Designing a minibinder against a DUF2116 family zinc-ribbon protein

The target is a DUF2116 family Zn-ribbon domain-containing protein from a Flavobacteriaceae bacterium, possibly just one domain of it. The site spans a sheet, a loop and neighbouring helices, and our binder has 84 residues.

Target sequence: MIQFCVQCEQELRGRIDKRFCSDSCRTQYHNEANRTRNQRFNHFHRQLKRNYAILKTFVRKGKSKVHLRELWLLGFDSTKVTGVKLAKTEKIIFELYDLTYRISDKNQIEFEKTSLTKSQLWPSNYSKKI

Starting binder: EKEPEKVYIAFDIGEFIVREASGDIEIKFYSGRDLVESLGEIIYHLEKLVKEGKLKKKTYYLIVSVIYYIAYLDVLRLRELRRR

The predicted pose of the binder on its target:
């Protein structure tokens, strides 16, 4: 009986005691079997990174405000953020990695001054109080 | 100082970490599920936490209102892109 590689379907000859002709085929087979399982997670992280790269281009230019329309045309997805803070003044502050911003009534993203400082964006002492 | 309030939602749409300090509430996301499509599951679990006394009703309404606002922003984006 002729044996074939599970991945590339090339004939296996001689010392056939495995299902693959090479480590490359074995690795590729297992990677493909896991692919669907990870697609949603990886897609989300790609969307976050894309959003971040878009906002960073404006931050690096020193812009404090950018209209959402401008961002949407570049592919920014307003629904993809890492977190949200609801301040006691009921302002909604969006978090995308180390960037924080608000969205004004005029549909502009307004970067927070503290987006570049770490002390006020995270509960820095939260875990210590336990 | 009081311990901040924490909420964990153990389902596929994400885990919420809610901290309340001086009236501020923070929510963290790590899942890629669409919040609008998952809204029913989110509400179900949050209401359970309220019934169990693990989540304040006020905090529940604030979390839901944030999710609706995010959904509203997506509607605005789609309408703006269609004008093209």
């Amino acid at each position: 009986m002729i044996q074939f590689c599970v991945q590339c379907e090339q004939e296996l000859r001689g010392r056939i005691d495995k299902r693959f002709c090479s480590d490359s085929c074995r690795t590729q087979y297992h990677n493909e079997a896991n692919r669907t399982r990870n697609q949603r997670f990886n897609h989300f992280h790609r969307q976050l990174k894309r959003n971040y790269a878009i906002l960073k281009t404006f931050v690096r230019k020193g812009k404090s405000k950018v209209h959402l329309r401008e961002l949407w045309l570049l592919g920014f997805d307003s629904t993809k953020v890492t977190g949200v803070k609801l301040a006691k003044t009921e302002k909604i502050i969006f978090e995308l990695y180390d960037l924080t911003y608000r969205i004004s009534d005029k549909n502009q993203i307004e970067f927070e001054k503290t987006s570049l400082t770490k002390s006020q964006l995270w509960p820095s002492n939260y875990s210590k109080k336990i | 100082e009081k311990e901040p309030e924490k909420v964990y939602i153990a389902f596929d749409i994400g885990e919420f970490i809610v901290r309340e300090a001086s009236g501020d509430i923070e929510i963290k996301f790590y899942s890629g599920r669409d919040l609008v499509e998952s809204l029913g599951e989110i509400i179900y679990h949050l209401e359970k936490l309220v019934k169990e006394g693990k989540l304040k009703k006020k905090t529940y309404y604030l979390i839901v209102s944030v999710i609706y606002y995010i959904a509203y922003l997506d509607v605005l984006r789609l309408r703006e892109l269609r004008r093209r």

The binder's third strand pairs with the target strand running from Thr82 to Leu86. Its second helix crosses the target's Ile92, Phe94 and Thr79 and ends beside target Trp72. All structures and outcomes here are computed, and none comes from an assay. Mutations are always in the binder, and each mutant is built on and compared with the best design so far.

It would seem that arginine 19 to methionine with arginine 77 to leucine leaves predicted affinity much lower. Position 19, in the second strand, has no steady target contact either way. Binder Arg77 lies against target Trp72 and leucine does not, so that loss is the likelier cause.

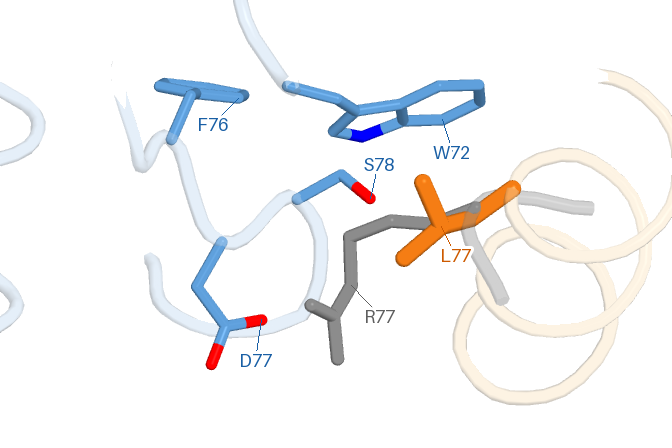
Arginine 77 to leucine near target Trp72 and Asp77, with the old side chain gray, the new one orange and target residues blue. Dashes in these pictures mark polar contacts in a single prediction; a bond that most other predictions lack is treated as absent in the text.

Through glutamate 80 to phenylalanine and arginine 84 to histidine, predicted affinity rises. At the helix end, binder Phe80 gives up a salt bridge to target Arg69 but rests against that residue, Trp72 and Leu73. Histidine takes a positive charge away from the same arginine, and binder Arg77 gains a salt bridge to target Asp77. Extra packing or less repulsion could explain it. Both mutations are carried forward.

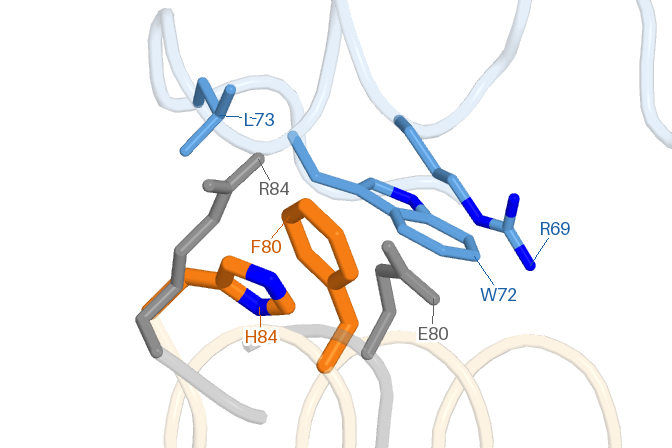
Glutamate 80 to phenylalanine and arginine 84 to histidine, with target Arg69, Trp72 and Leu73.

What arginine 33 to glutamine with isoleucine 70 to serine does to modelled binding is reduce it sharply. Glutamine removes a like charge near target Arg40 but also most of the contact there. In the helix, small, polar serine cannot cover target Thr79 and Phe94 as isoleucine does, which is probably the greater cost.

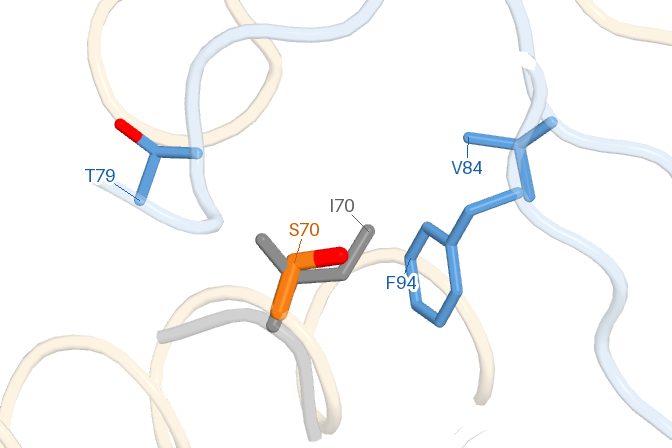
Isoleucine 70 to serine, with target Thr79, Val84 and Phe94.

Glycine 23 to phenylalanine with lysine 28 to histidine appears to leave predicted affinity lower. The new ring in the binder's loop only grazes target residues 86 to 88, while histidine gives up the strand's salt bridge to target Glu95.

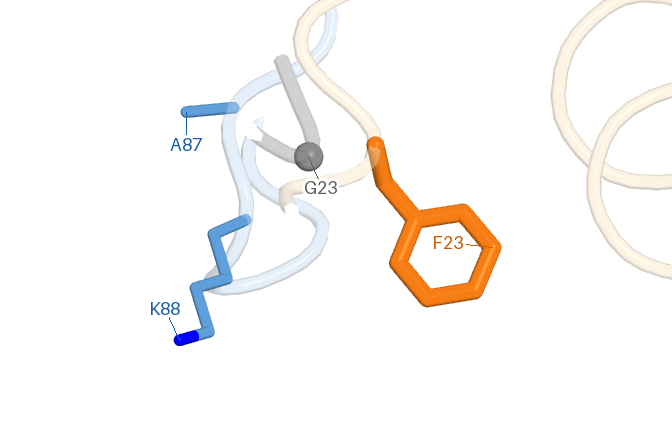
Glycine 23 to phenylalanine, with target Ala87 and Lys88.

With leucine 62 to arginine and tyrosine 69 to phenylalanine, computed affinity rises. Arginine is long enough to keep the helix's contact with target Leu86 while adding a hydrogen bond to the Ala87 backbone and a salt bridge to Glu90. Binder Phe69 sits on target Ile92 and Phe94 just as tyrosine does. The new contacts point to the arginine, and both mutations are kept.

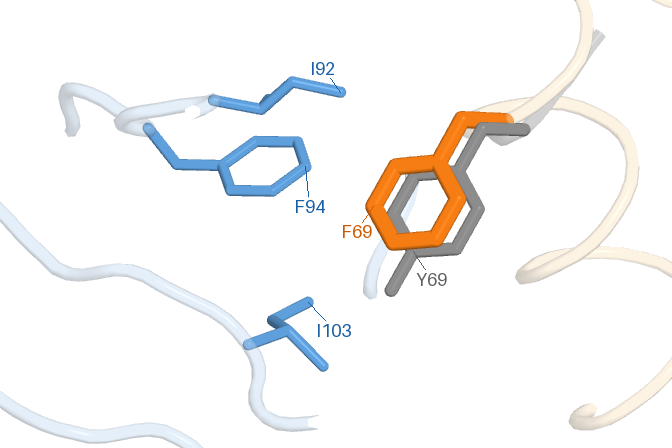
Tyrosine 69 to phenylalanine, with target Ile92, Phe94 and Ile103.

What serine 31 to glycine with lysine 57 to arginine does to predicted binding is essentially nothing. Loop position 31 only brushes target Phe44, and helix position 57 makes no steady contact. Neither mutation is kept.

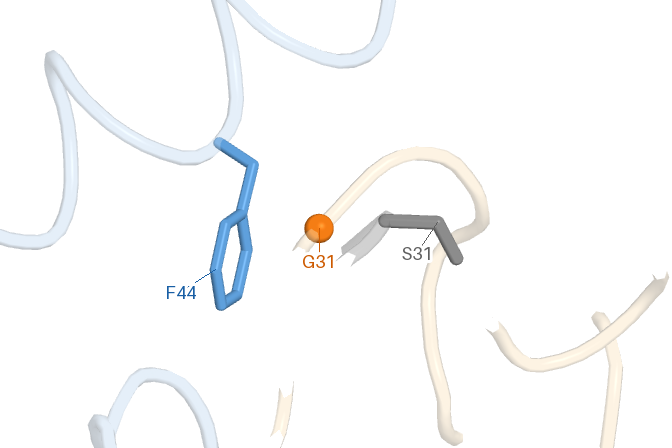
Serine 31 to glycine, with target Phe44.

It would seem that isoleucine 27 to leucine with valine 75 to alanine leaves modelled affinity about where it was. Leucine preserves the strand's backbone hydrogen bond with target Val84, and helix position 75 lies outside the interface. The best design so far stands.

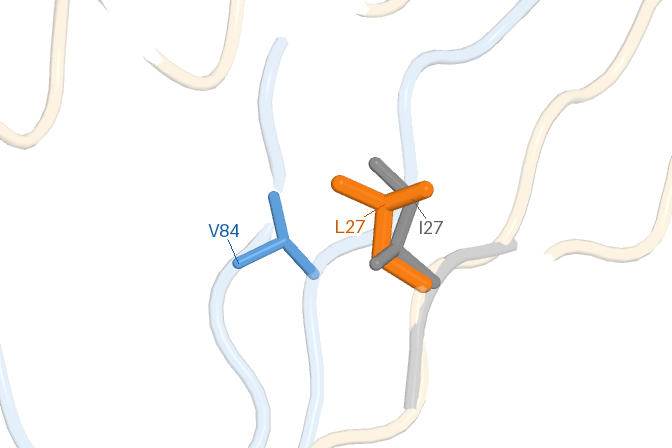
Isoleucine 27 to leucine, with target Val84.

Through isoleucine 27 to asparagine and isoleucine 70 to valine, predicted affinity falls steeply. Valine still reaches target Thr79 and Phe94, but the binder shifts, losing the backbone bond to Val84 and the hold of its own Asp24 on target Lys85 and Lys88. Since leucine is tolerated at 27, I suspect the strand needs a hydrophobic side chain there to stay seated.

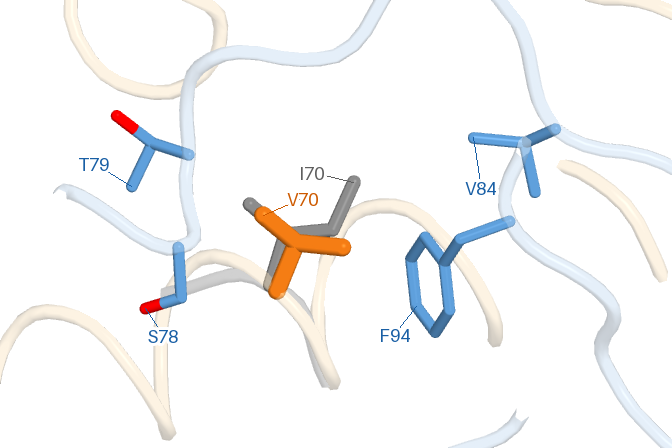
Isoleucine 70 to valine, with target Ser78, Thr79, Val84 and Phe94.

What glycine 32 to valine with arginine 77 to asparagine does to computed binding is reduce it greatly. Asparagine hydrogen-bonds to target Trp72 but cannot replace the salt bridge to Asp77, and binder Leu81 leaves Trp72. Valine makes little contact, though replacing a glycine could strain its loop.

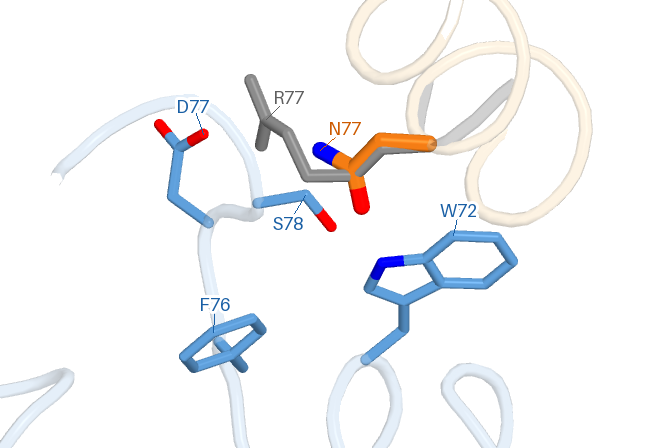
Arginine 77 to asparagine, with target Trp72 and Asp77.

Isoleucine 25 to lysine with tyrosine 30 to phenylalanine appears to leave predicted affinity far lower. The strand slips two residues out of register: binder position 25 pairs with target Lys88 instead of Leu86, and binder Asp24 loses its partners. Position 30 makes little contact either way, so a charge facing hydrophobic Leu86 is the more plausible trigger.

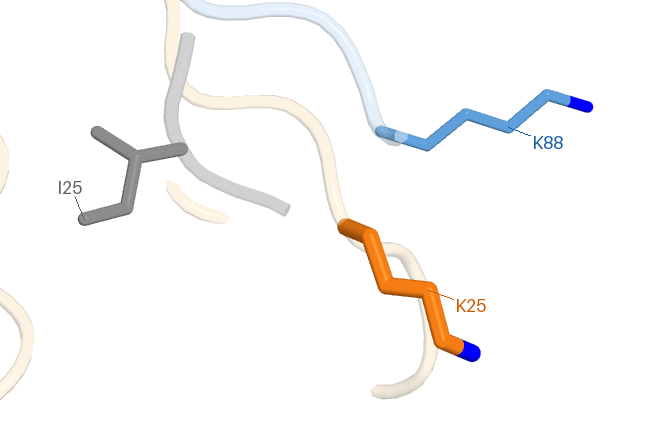
Isoleucine 25 to lysine near target Lys88, with the old binder laid onto the new pose.

With arginine 33 to histidine and arginine 77 to tyrosine, modelled affinity falls. Histidine hydrogen-bonds to target Arg40, which looks helpful. Tyrosine lies against target Trp72, but the salt bridge to Asp77 goes, as does binder Leu81's contact with Trp72. Those losses presumably outweigh the gain.

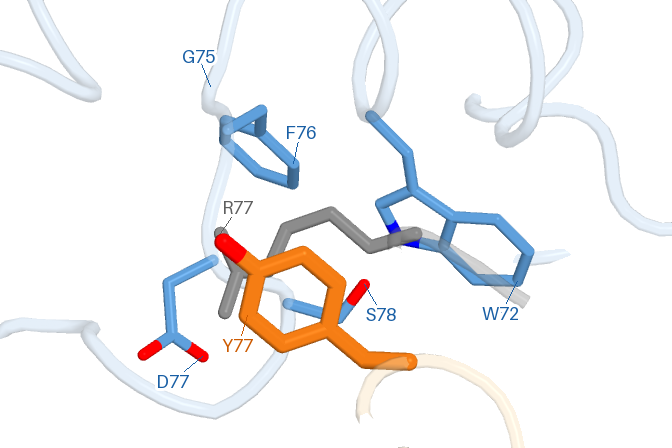
Arginine 77 to tyrosine, with target Trp72, Phe76 and Asp77.

What isoleucine 25 to valine with leucine 76 to glutamate does to predicted binding is reduce it. Valine keeps the backbone pairing with target Leu86. Glutamate in the helix hardly reaches target Trp72, whose ring is probably better served by leucine, and binder Leu73 comes away from target Ile103.

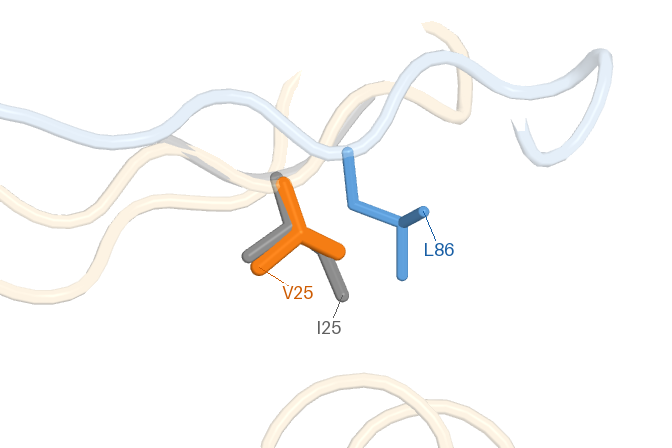
Isoleucine 25 to valine, with target Leu86.

It would seem that lysine 28 to asparagine with arginine 77 to valine leaves computed affinity lower. Valine still touches target Trp72, but the neutral replacements forfeit the salt bridges to target Glu95 and Asp77. Either loss could be responsible.

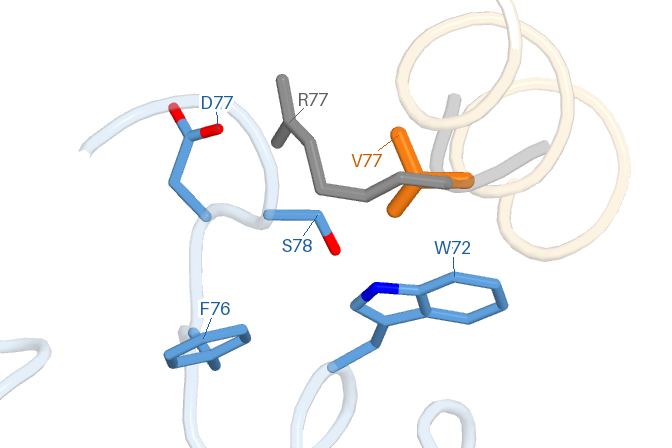
Arginine 77 to valine, with target Trp72 and Asp77.

Through isoleucine 27 to glutamate and arginine 77 to leucine, predicted affinity drops a long way. Leucine touches target Trp72 and Asp77 but offers no charge. As with asparagine at 27, the binder shifts and loses both the Val84 pairing and its own Asp24 contacts, strengthening the case for a hydrophobic residue there.

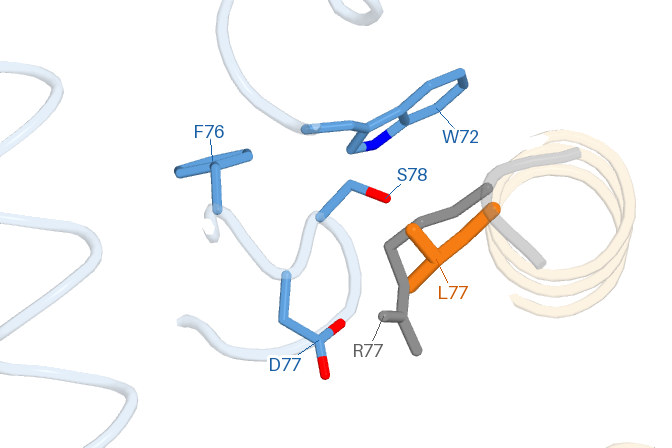
Arginine 77 to leucine, with target Trp72, Phe76, Asp77 and Ser78.

What isoleucine 70 to threonine with aspartate 74 to glutamate does to modelled binding is reduce it heavily. Glutamate behaves like aspartate, resting on target Thr79 near the like charge of Asp77. Threonine only skims target Thr79 and Phe94. Together with the serine mutant, this suggests that position 70 needs nonpolar bulk.

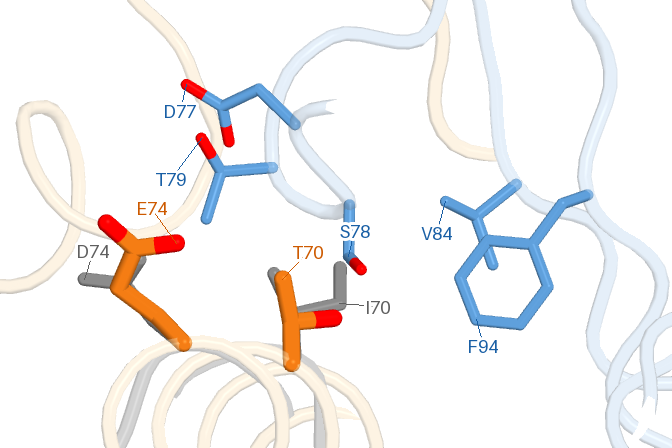
Isoleucine 70 to threonine and aspartate 74 to glutamate, with target Asp77, Thr79 and Phe94.

Glutamate 26 to leucine with arginine 62 to serine appears to leave predicted affinity lower. Leucine removes a like charge near target Glu95 but finds no steady contact. Serine hydrogen-bonds to target Glu90, yet loses the salt bridge and the contacts with Leu86 and Ala87. The binder shifts and its Asp24 lets go, for which new contacts from binder Glu3 apparently do not compensate.

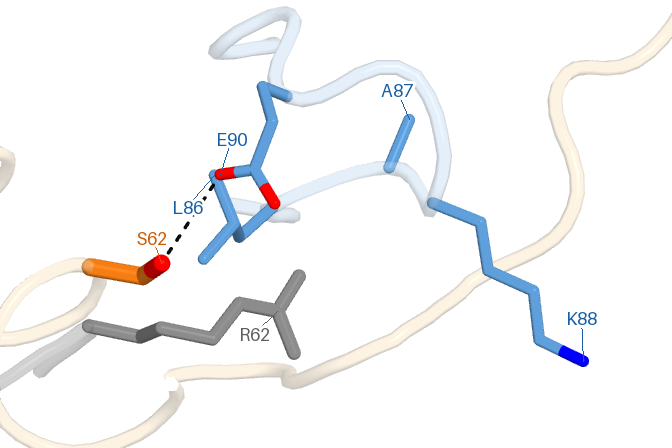
Arginine 62 to serine, with target Leu86, Ala87 and Glu90.

With glutamate 26 to tryptophan and phenylalanine 80 to histidine, computed affinity falls. Tryptophan gains contacts with target Lys85, Trp122 and the Gln120 backbone, while histidine keeps target Arg69 and Trp72 but loses Leu73. The contacts do not readily explain the drop.

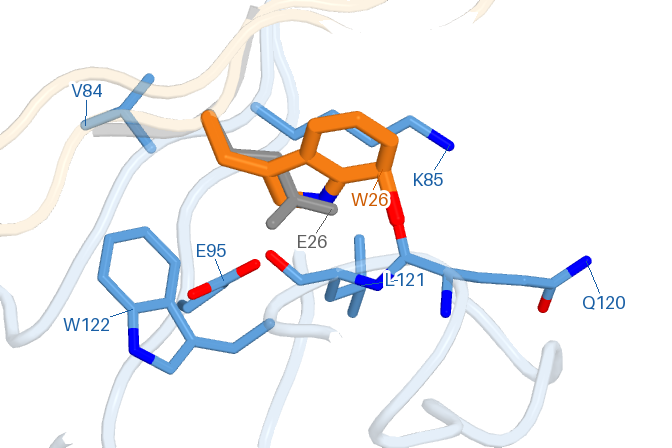
Glutamate 26 to tryptophan near target Lys85, Gln120 and Trp122, with the old binder laid onto the new pose.

What phenylalanine 69 to tyrosine with phenylalanine 80 to glutamate does to predicted binding is essentially nothing, and neither reversion is kept. Tyrosine covers the same target Ile92 and Phe94, and glutamate trades contact with target Leu73 for the salt bridge to Arg69. Unless the two effects cancel, the earlier gains probably owe more to binder Arg62 and His84.

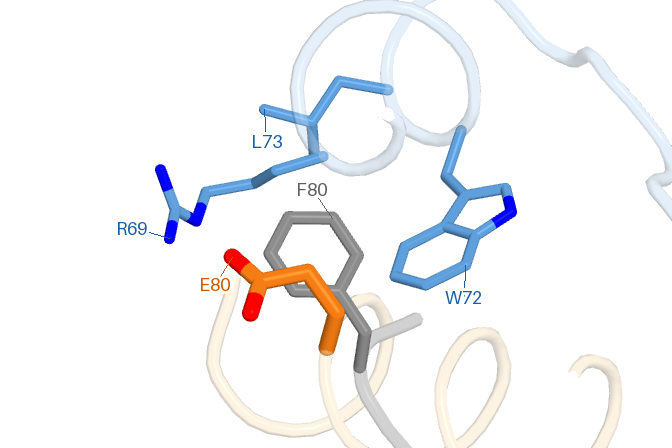
Phenylalanine 80 to glutamate, with target Arg69, Trp72 and Leu73.

It would seem that isoleucine 27 to leucine with leucine 73 to glutamate leaves modelled affinity lower. Leucine at 27 again keeps its backbone bond and is tolerated in the earlier mutant, so suspicion falls on the glutamate. It puts a charge against hydrophobic target Ile103, and binder Leu76 loses target Trp72.

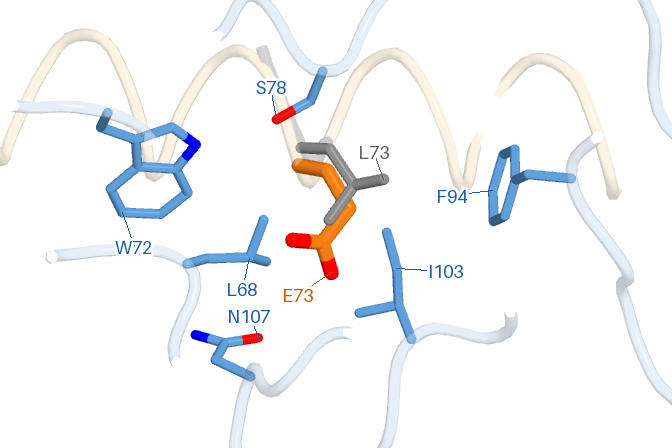
Leucine 73 to glutamate, with target Trp72, Phe94 and Ile103.

The best design overall carries leucine 62 to arginine, tyrosine 69 to phenylalanine, glutamate 80 to phenylalanine and arginine 84 to histidine. It is predicted to bind far better than the starting design, with a confidently modelled interface.

Final binder: EKEPEKVYIAFDIGEFIVREASGDIEIKFYSGRDLVESLGEIIYHLEKLVKEGKLKKKTYYRIVSVIYFIAYLDVLRLRFLRRH

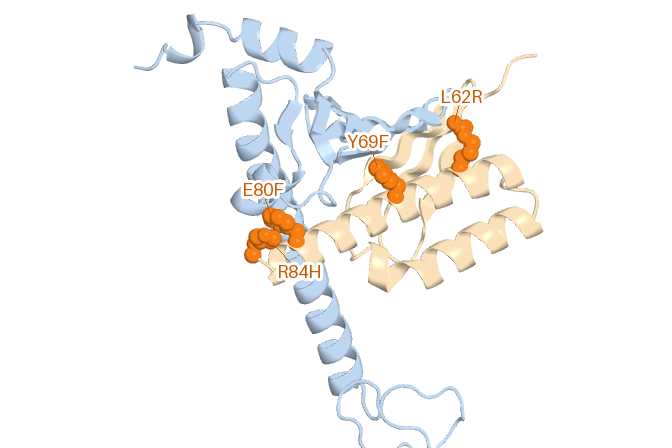
The final complex, with the target pale blue, the binder pale orange and side chains that differ from the start as orange spheres.

For this target, the predictions favor a binder strand paired in register with target Thr82 to Lys88, with hydrophobic side chains at binder positions 25, 27 and 29. Along the helix they favor isoleucine at 70 over target Thr79 and Phe94, an aromatic ring at 69, and leucines at 73 and 76 against target Ile103 and Trp72. Around that core, the preferred charges pair binder Asp24 with target Lys85, Lys28 with Glu95, Arg62 with Glu90 and Arg77 with Asp77. Binder position 80 appears to accept phenylalanine or glutamate.

With the caution that every mutation comes with a partner, the predictions argue against polar or charged residues at binder positions 25, 27, 70, 73 and 76, against giving up the positive charges at 28, 62 and 77, and probably against arginine at 84, beside the target's own Arg69.